# Side-chain replacements in a nanobody against a molybdopterin synthase sulfur carrier subunit

The starting design is a 124-residue nanobody (VHH) that sits against the molybdopterin synthase sulfur carrier subunit of an unclassified Nitrososphaerota, using its framework face as well as its CDR loops. All structures and binding effects described here are computed predictions rather than measurements.

Target sequence: MTLKVRTFAILREIVGKGQMTLELPRQNEGTTVADLRRRILELYPEIPARKIPFGIAVNAKIVDDKSIINDFDEIALLPPISGG

Starting design: QVQLQESGGGLVQAGESLRLSCAASGGTFYLNAMGWFRQAPGKEREFVASIDVSDGSTYAMDFVKGRFTISRDNSKNTLYLQMNSLKPEDTAVYYCAAKTIIDYEDTVEPTIYWGQGTQVTVSS

Here is the predicted structure of the unmutated complex.
């Protein structure tokens, strides 16, 4: 499945743009947010190397890694925003 | 522009079957995926099942797995949802969805199109 993934802040800088596409295989048990996270870390090794944390929002809601992703989901990568 | 028209909805008794159809027309050359969603009264629209246009692989949510089967007829650009063993909780408006992907000048732009919906009502 081909997903559009929006990026923000430090993640936008690492990716080089405010959005990207990812290909993920369909799995019998369902494709999960964990699968998406793993793929992102493979594509952008600077993220784990610098230990940059981020949440994953699906349709504007932060979800855990067990959540199922479908072809029509809107994905956003949300790094922590320092408080300022 | 992809246009989607659902049909096949209606009133049935619990345990019966229905087959929904969705005819796709317009810029269908770029179809990447098609799927079914549903929206029960007072609830958010929820994903039911999808099919990959290129390799035919499918996925259905656990709450319909084993009862609903998604399929597509490539020659007619028609998506189907075979709904068996229907339950009152399956009562909803069912929507067809299609995703196109066009690679244009180094930009990949996914676009999602929706049908108008077809009502399915399952009485006990």
């Amino acid at each position: 499945m081909t997903l559009k993934v929006r990026t923000f802040a430090i993640l936008r800088e690492i990716v080089g743009k405010g959005q990207m596409t990812l290909e993920l295989p369909r799995q019998n048990e369902g494709t999960t947010v964990a699968d998406l996270r793993r793929r992102i870390l493979e594509l952008y090794p600077e993220i784990p190397a610098r230990k940059i944390p981020f949440g994953i929002a699906v349709n504007a809601k932060i979800v855990d890694d067990k959540s199922i992703i479908n072809d029509f989901d809107e994905i956003a990568l949300l790094p922590p925003i320092s408080g300022g | 522009q992809v246009q989607l028209q659902e049909s096949g909805g209606g009133l049935v008794q619990a345990g019966e079957s229905l087959r929904l159809s969705c005819a796709a027309s317009g810029g269908t050359f770029y179809l990447n995926a098609m799927g079914w969603f549903r929206q029960a009264p007072g609830k958010e629209r929820e994903f039911v099942a999808s099919i990959d246009v290129s390799d035919g692989s499918t996925y259905a949510m656990d709450f319909v797995k084993g009862r609903f089967t998604i399929s597509r007829d490539n020659s007619k650009n028609t998506l189907y949802l075979q709904m068996n063993s229907l339950k009152p909780e399956d009562t909803a408006v069912y929507y067809c969805a299609a995703k196109t992907i066009i690679d244009y000048e180094d930009t990949v732009e996914p676009t999602i199109y929706w049908g108008q919906g077809t009502q399915v009502t399952v009485s006990s």

Numbering is sequential along each chain and follows no antibody scheme. Binder Phe37, Phe47, Ala97, Lys99 and Ile112 gather around target Phe72, while binder Ala33, Ser50 and Lys99 meet the adjacent Asp71. In CDR2, Asp52 forms a salt bridge and Ser57 a hydrogen bond with target Arg26, and Tyr59 rests on target Gly30 and Ile68. CDR3 reaches the target's strands at Thr2, Lys4 and Thr21. Each mutant is compared with the working design, the best so far, which is initially this one.

1. The predicted outcome of S50Y with D52E for engagement of the target is a large loss. In the working design, these CDR2 positions supply a hydrogen bond to target Asp71 and a salt bridge to target Arg26. The mutant cannot be placed reliably, so crowding by the larger side chains is only a plausible explanation.

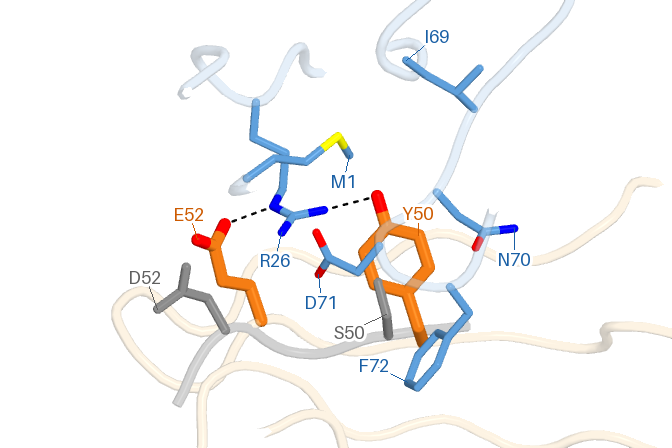
S50Y and D52E near target Arg26, Asp71 and Phe72, with old side chains in gray, new ones in orange and target residues in blue. The close-ups each come from a single predicted structure, whose polar contacts are dashed; the discussion ignores those that don't recur across predictions.

2. The binder with A33G and D52E is predicted to underperform the working design by a wide margin. Glycine removes the CDR1 methyl group that lay against target Asp71. Binder Glu52 still pairs with target Arg26 but brings its charge close to target Glu23 and Asp71. Lost packing and repulsion may both contribute.

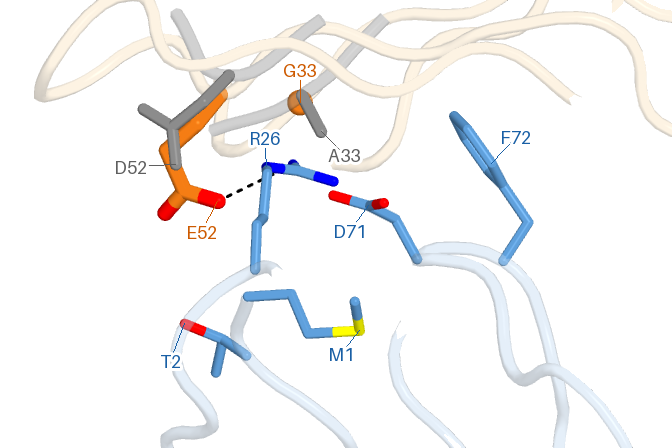
D52E and A33G with target Arg26, Asp71 and Phe72.

3. With N32Q and Y59K, predicted affinity is greatly diminished versus the working design. Binder Asn32 in CDR1 only grazes target Thr2, whereas the Tyr59 ring covers target Gly30 and Ile68. Trading that flat surface for a flexible, charged chain is the likelier cause, although the mutant yields no dependable complex to inspect.

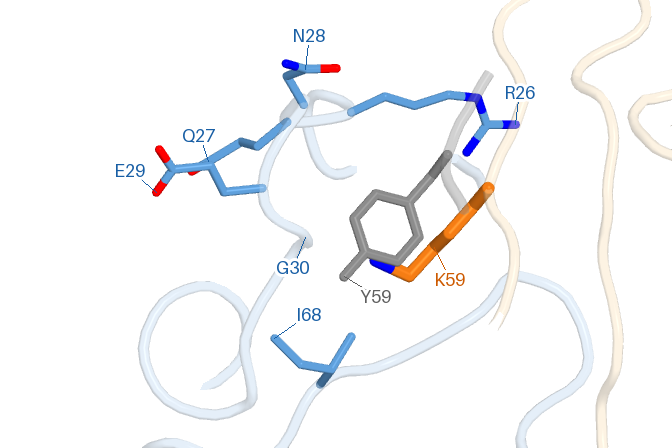
Y59K beside target Arg26, Gly30 and Ile68.

4. Against the working design, the N32P and I112W mutant loses heavily on predicted affinity. Its position on the target is uncertain. Tryptophan may be too bulky where Ile112 of CDR3 meets target Phe72, and proline may distort the CDR1 backbone.

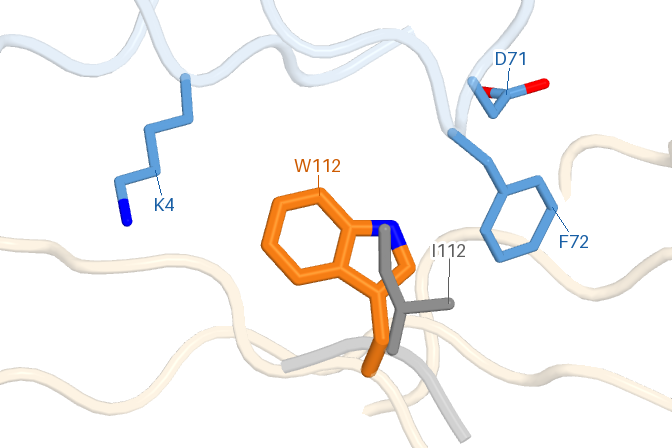
I112W with target Lys4, Asp71 and Phe72.

5. Mutant T100N with D103E, modelled against the target, shows a gain in affinity. Neither original CDR3 residue makes a lasting target contact, nor does Asn100. Glu103, however, forms a salt bridge with target Lys17 and both hydrogen-bonds to and lies against target Thr21, suggesting that the extra methylene brings the carboxylate within reach. Binder Asp106 now meets target Lys17, binder Tyr59 meets target Arg26, and binder Val108 gains a backbone hydrogen bond to target Lys4, while a salt bridge from framework Glu44 to target Lys61 is lost. Neither replacement is tested alone, and both enter the working design.

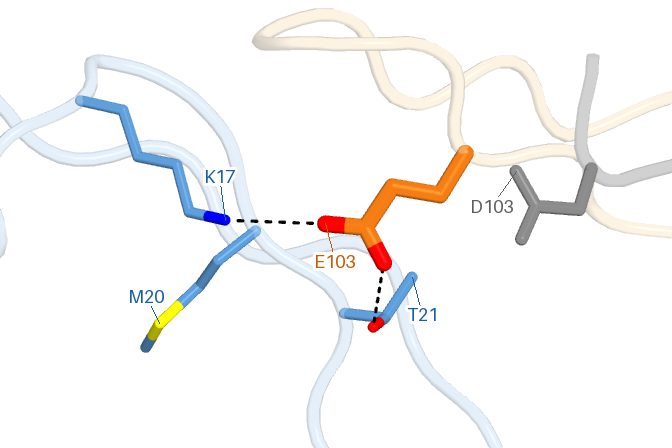
D103E with target Lys17, Met20 and Thr21, the old binder laid onto the new pose.

6. The computed outcome of S57E with E103Q for target engagement is a loss. Binder Gln103 keeps its contacts with target Thr21 but, being neutral, gives up the salt bridge to Lys17. Binder Glu57 loses the serine's hydrogen bond to target Arg26 and forms no salt bridge in return. An opposite charge placed nearby does not necessarily pair.

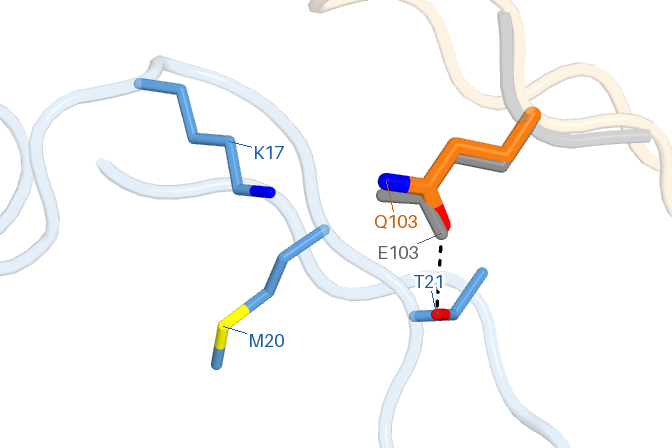
E103Q with target Lys17, Met20 and Thr21.

7. The binder with K99L and D106N is expected to underperform the working design. In CDR3, Asn106 touches target Lys17 much as aspartate did, though without the charge. Leu99 lies against target Asp71 and Phe72 but cannot reproduce the lysine's hydrogen bonds to the backbone of target Thr2 and Asp71, which suggests that the amino group matters here.

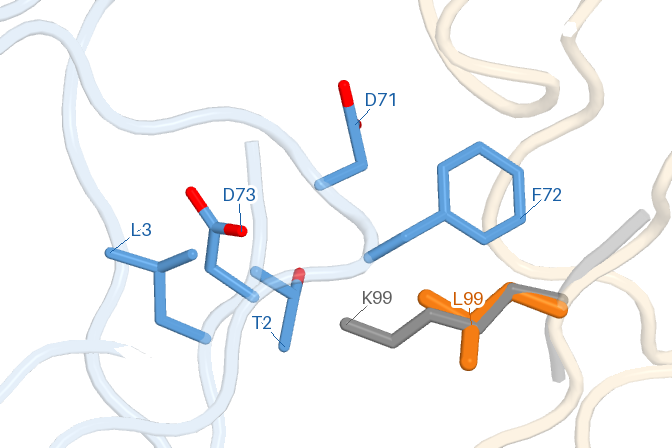
K99L among target Thr2, Asp71 and Phe72.

8. With S50Y and P110D, computed affinity falls far below that of the working design. Binder Tyr50 gives up the hydrogen bond to target Asp71 and lies against Met1 and Asn70 instead, while framework Phe47 parts from target Phe72. In CDR3, Asp110 exchanges proline's packing for a salt bridge with target Lys4. Any benefit from that pairing appears to be outweighed by disruption around target Asp71 and Phe72.

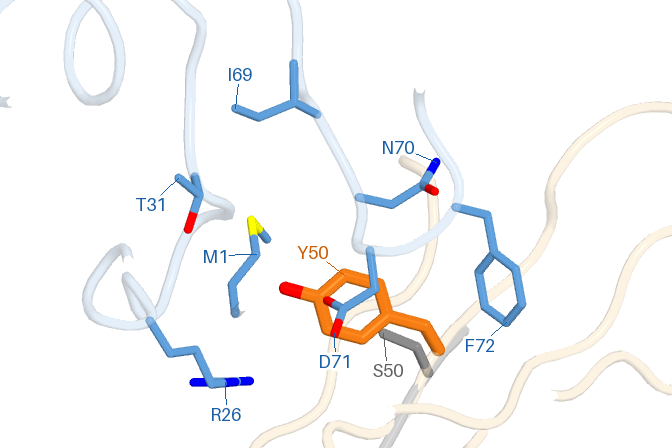
S50Y with target Met1, Asn70, Asp71 and Phe72.

9. Against the working design, the K99Y and D106V mutant loses by a large margin on modelled affinity. No trustworthy arrangement of the complex emerges. A rigid ring probably cannot mimic the reach of binder Lys99 to the target backbone, and valine removes a negative charge beside target Lys17.

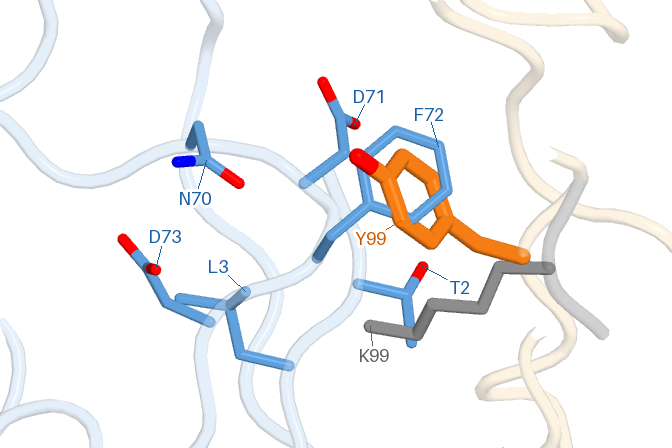
K99Y laid onto the earlier design's pose, near target Thr2, Asp71 and Phe72.

10. Mutant I101V with D106E shows a predicted loss in affinity. Ile101 of CDR3 spans target Thr2, Lys4 and Thr21, but the shorter valine reaches only Thr2, and binder Glu106 leaves target Lys17. The nanobody also shifts, losing the hydrogen bonds made by its Ser50 and Ser57. Even conservative changes in CDR3 thus seem able to unsettle CDR2.

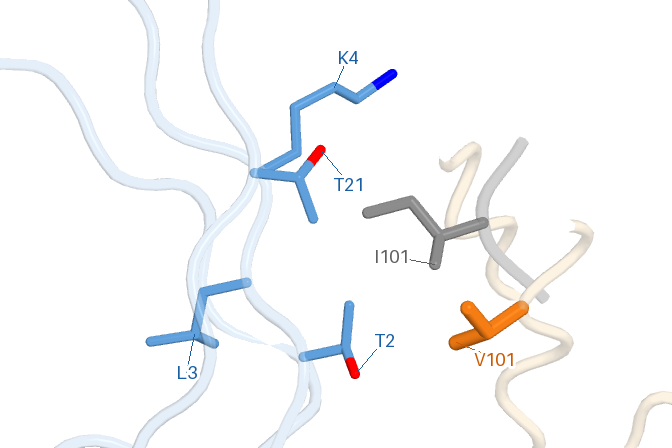
I101V with target Thr2, Leu3, Lys4 and Thr21.

11. The modelled outcome of A33N with V108N for binding is a large loss. Val108 of CDR3 lies across target Lys4, Gln19, Met20 and Thr21, with backbone hydrogen bonds to Lys4 and Gln19, while binder Ala33 touches target Asp71. Polar amides may suit these packing sites poorly, but the mutant's placement is too uncertain to show which matters.

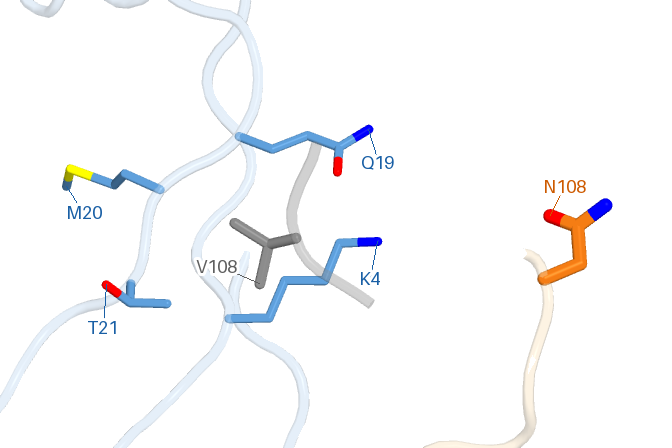
V108N laid onto the earlier design's pose, near target Lys4, Gln19, Met20 and Thr21.

12. The binder with D55W and E103N falls well short of the working design in predicted binding. Asp55 of CDR2 only brushes target Arg26, and tryptophan finds no stable contact. The short, neutral Asn103 loses target Lys17 and Thr21, and the contacts that binder Tyr59, Asp106 and Val108 gained in mutant 5 also disappear. This points to a need for both length and charge at position 103.

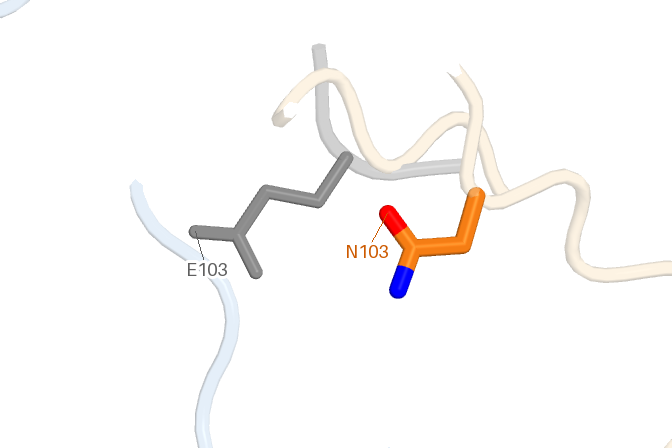
E103N, with the old binder laid onto the new pose and no target residue near enough to draw.

13. With A33V and P110L, predicted affinity improves over the working design. Binder Val33 keeps the contact with target Asp71 and extends to Phe72, while binder Leu110 keeps target Lys4 and adds Glu74. Binder Glu103 also gains packing against target Met20 and a hydrogen bond to the Thr21 backbone. Modestly larger nonpolar side chains appear to fill spare room, although their separate contributions are unknown. Both are carried forward.

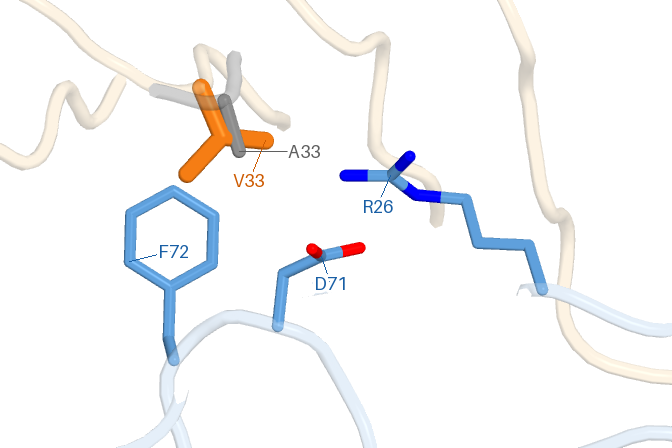
A33V with target Arg26, Asp71 and Phe72.

14. Against the working design, the V33I and E103Y mutant loses sharply on computed affinity. Binder Ile33 touches the same target residues as valine. Binder Tyr103 hydrogen-bonds to target Glu23 but abandons Lys17, Met20 and Thr21, and binder Ile101 comes away from target Leu3, Lys4 and Thr21. The contacts implicate CDR3, though crowding at position 33 cannot be excluded.

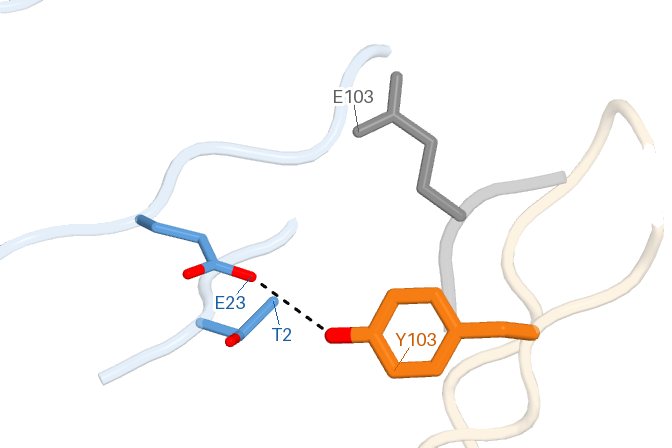
E103Y with target Thr2 and Glu23, the old binder laid onto the new pose.

15. Mutant S50I with T58R, modelled against the target, shows a large loss in affinity. Binder Ile50 touches target Phe72 but has no hydroxyl to offer Asp71, and Arg58, at a marginal CDR2 position, finds no steady partner. The nanobody shifts, separating framework Phe47 from target Phe72 and framework Lys65 from the target Asn28 backbone. Together with the tyrosine mutants, this suggests that position 50 needs a small hydrogen-bonding side chain.

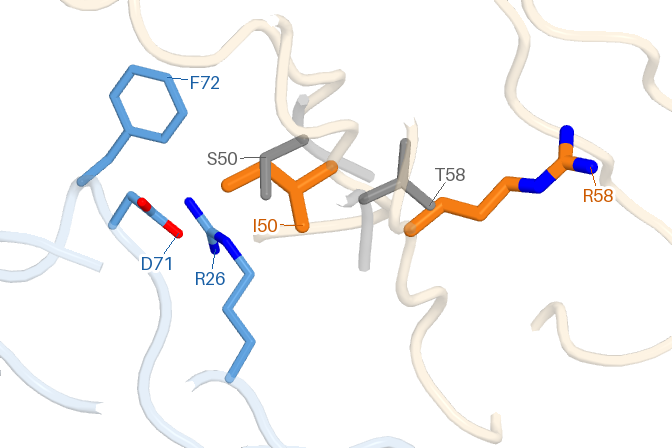
S50I and T58R with target Arg26, Asp71 and Phe72.

16. The expected outcome of K99E with T107R for target engagement is a large loss. Thr107 of CDR3 has only a glancing contact with target Gln19. Glutamate at 99 cannot donate the lysine's hydrogen bonds and would put negative charge near target Asp71, making it the likelier cause, although the mutant settles into no convincing pose.

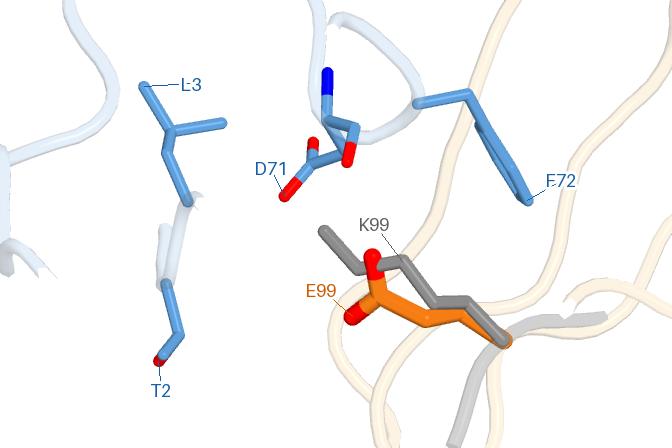
K99E laid onto the earlier design's pose, near target Thr2, Asp71 and Phe72.

17. The binder with G35A and D52G roughly matches the working design in predicted affinity. Gly52 loses the salt bridge to target Arg26, but binder Asp55 takes it over. Ala35 in CDR1 adds packing against target Phe72, while binder Val108 loses its hydrogen bond to target Lys4 and binder Leu110 leaves target Glu74. Gains and losses seem to cancel, and neither replacement is kept.

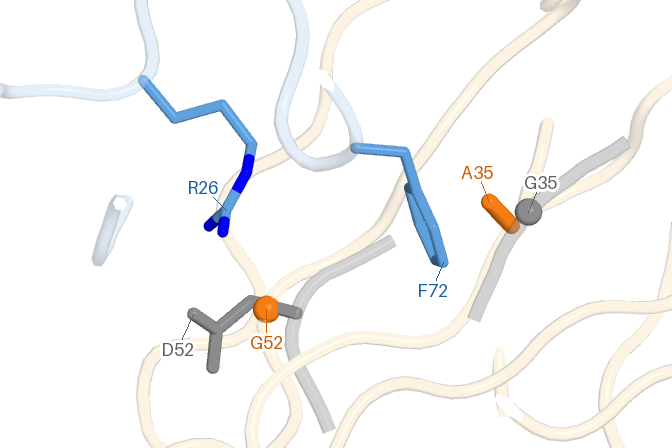
D52G and G35A with target Arg26 and Phe72.

18. With Y59N and A98N, modelled affinity is diminished versus the working design. Position 98 in CDR3 scarcely reaches target Phe72 in either form. Binder Asn59 only skims the surface, where tyrosine lay against target Arg26, Gly30 and Ile68. As in mutant 3, the missing ring is the probable cause.

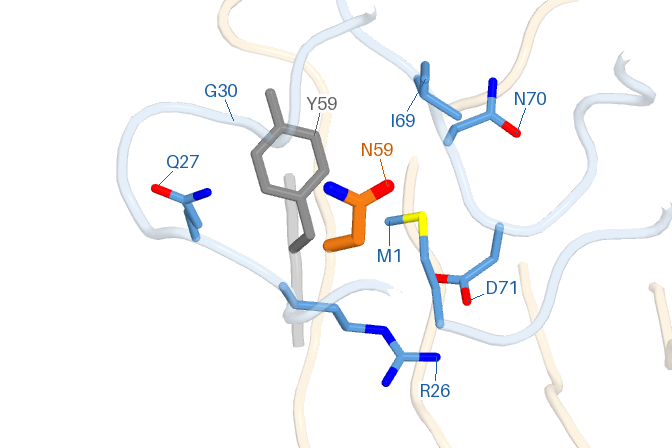
Y59N near target Arg26, Gly30 and Asn70.

19. Against the working design, the M34Y and I101S mutant loses heavily on predicted affinity. Position 34 in CDR1 remains peripheral to target Phe72, though tyrosine could disturb the nanobody's own core. Binder Ser101 retains only a faint contact with target Thr2, where isoleucine covered Thr2, Leu3, Lys4 and Thr21. Binder Glu103 and Val108 also lose contacts, suggesting that Ile101 helps seat the loop.

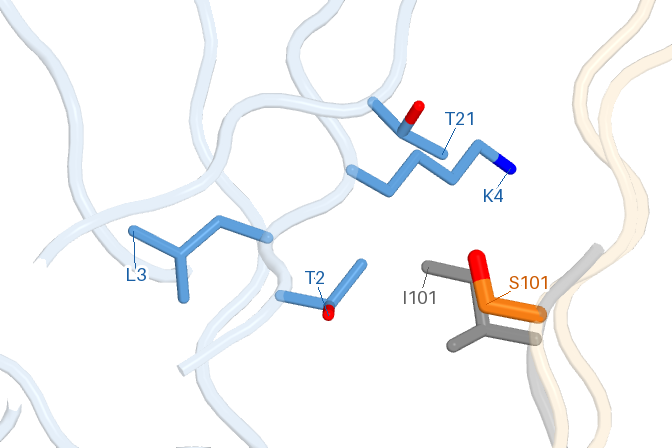
I101S with target Thr2, Leu3, Lys4 and Thr21.

The best design overall is mutant 13, which carries A33V, T100N, D103E and P110L. It is predicted to bind far better than the starting design, and its interface is modelled with confidence.

Final design: QVQLQESGGGLVQAGESLRLSCAASGGTFYLNVMGWFRQAPGKEREFVASIDVSDGSTYAMDFVKGRFTISRDNSKNTLYLQMNSLKPEDTAVYYCAAKNIIEYEDTVELTIYWGQGTQVTVSS

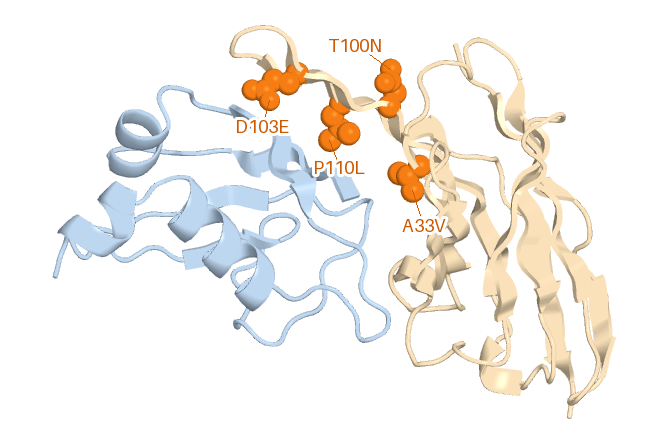
The final complex, with the target in pale blue, the binder in pale orange and side chains that differ from the start as orange spheres.

The predictions favor a binder that encloses target Asp71 and Phe72 while laying CDR3 along the target's strands. Around target Phe72, binder Val33, Phe37, Phe47, Ala97 and Ile112 supply nonpolar surface. The preferred polar partners are a small serine at binder position 50 for target Asp71 and a lysine at 99 for the target backbone. An aromatic ring at binder position 59 covers target Arg26, Gly30 and Ile68. Target Arg26 also pairs with a CDR2 carboxylate, which apparently can come from position 52 or 55.

Along the strands, the predictions favor branched nonpolar side chains at binder positions 101, 108 and 110, and a glutamate at 103 to reach target Lys17 and Thr21. They disfavor bulk at binder position 50, a smaller side chain at 101, loss of the ring at 59 or the amino group at 99, and a shorter or neutral residue at 103. Because every mutant carries paired replacements, these preferences for individual positions remain inferences.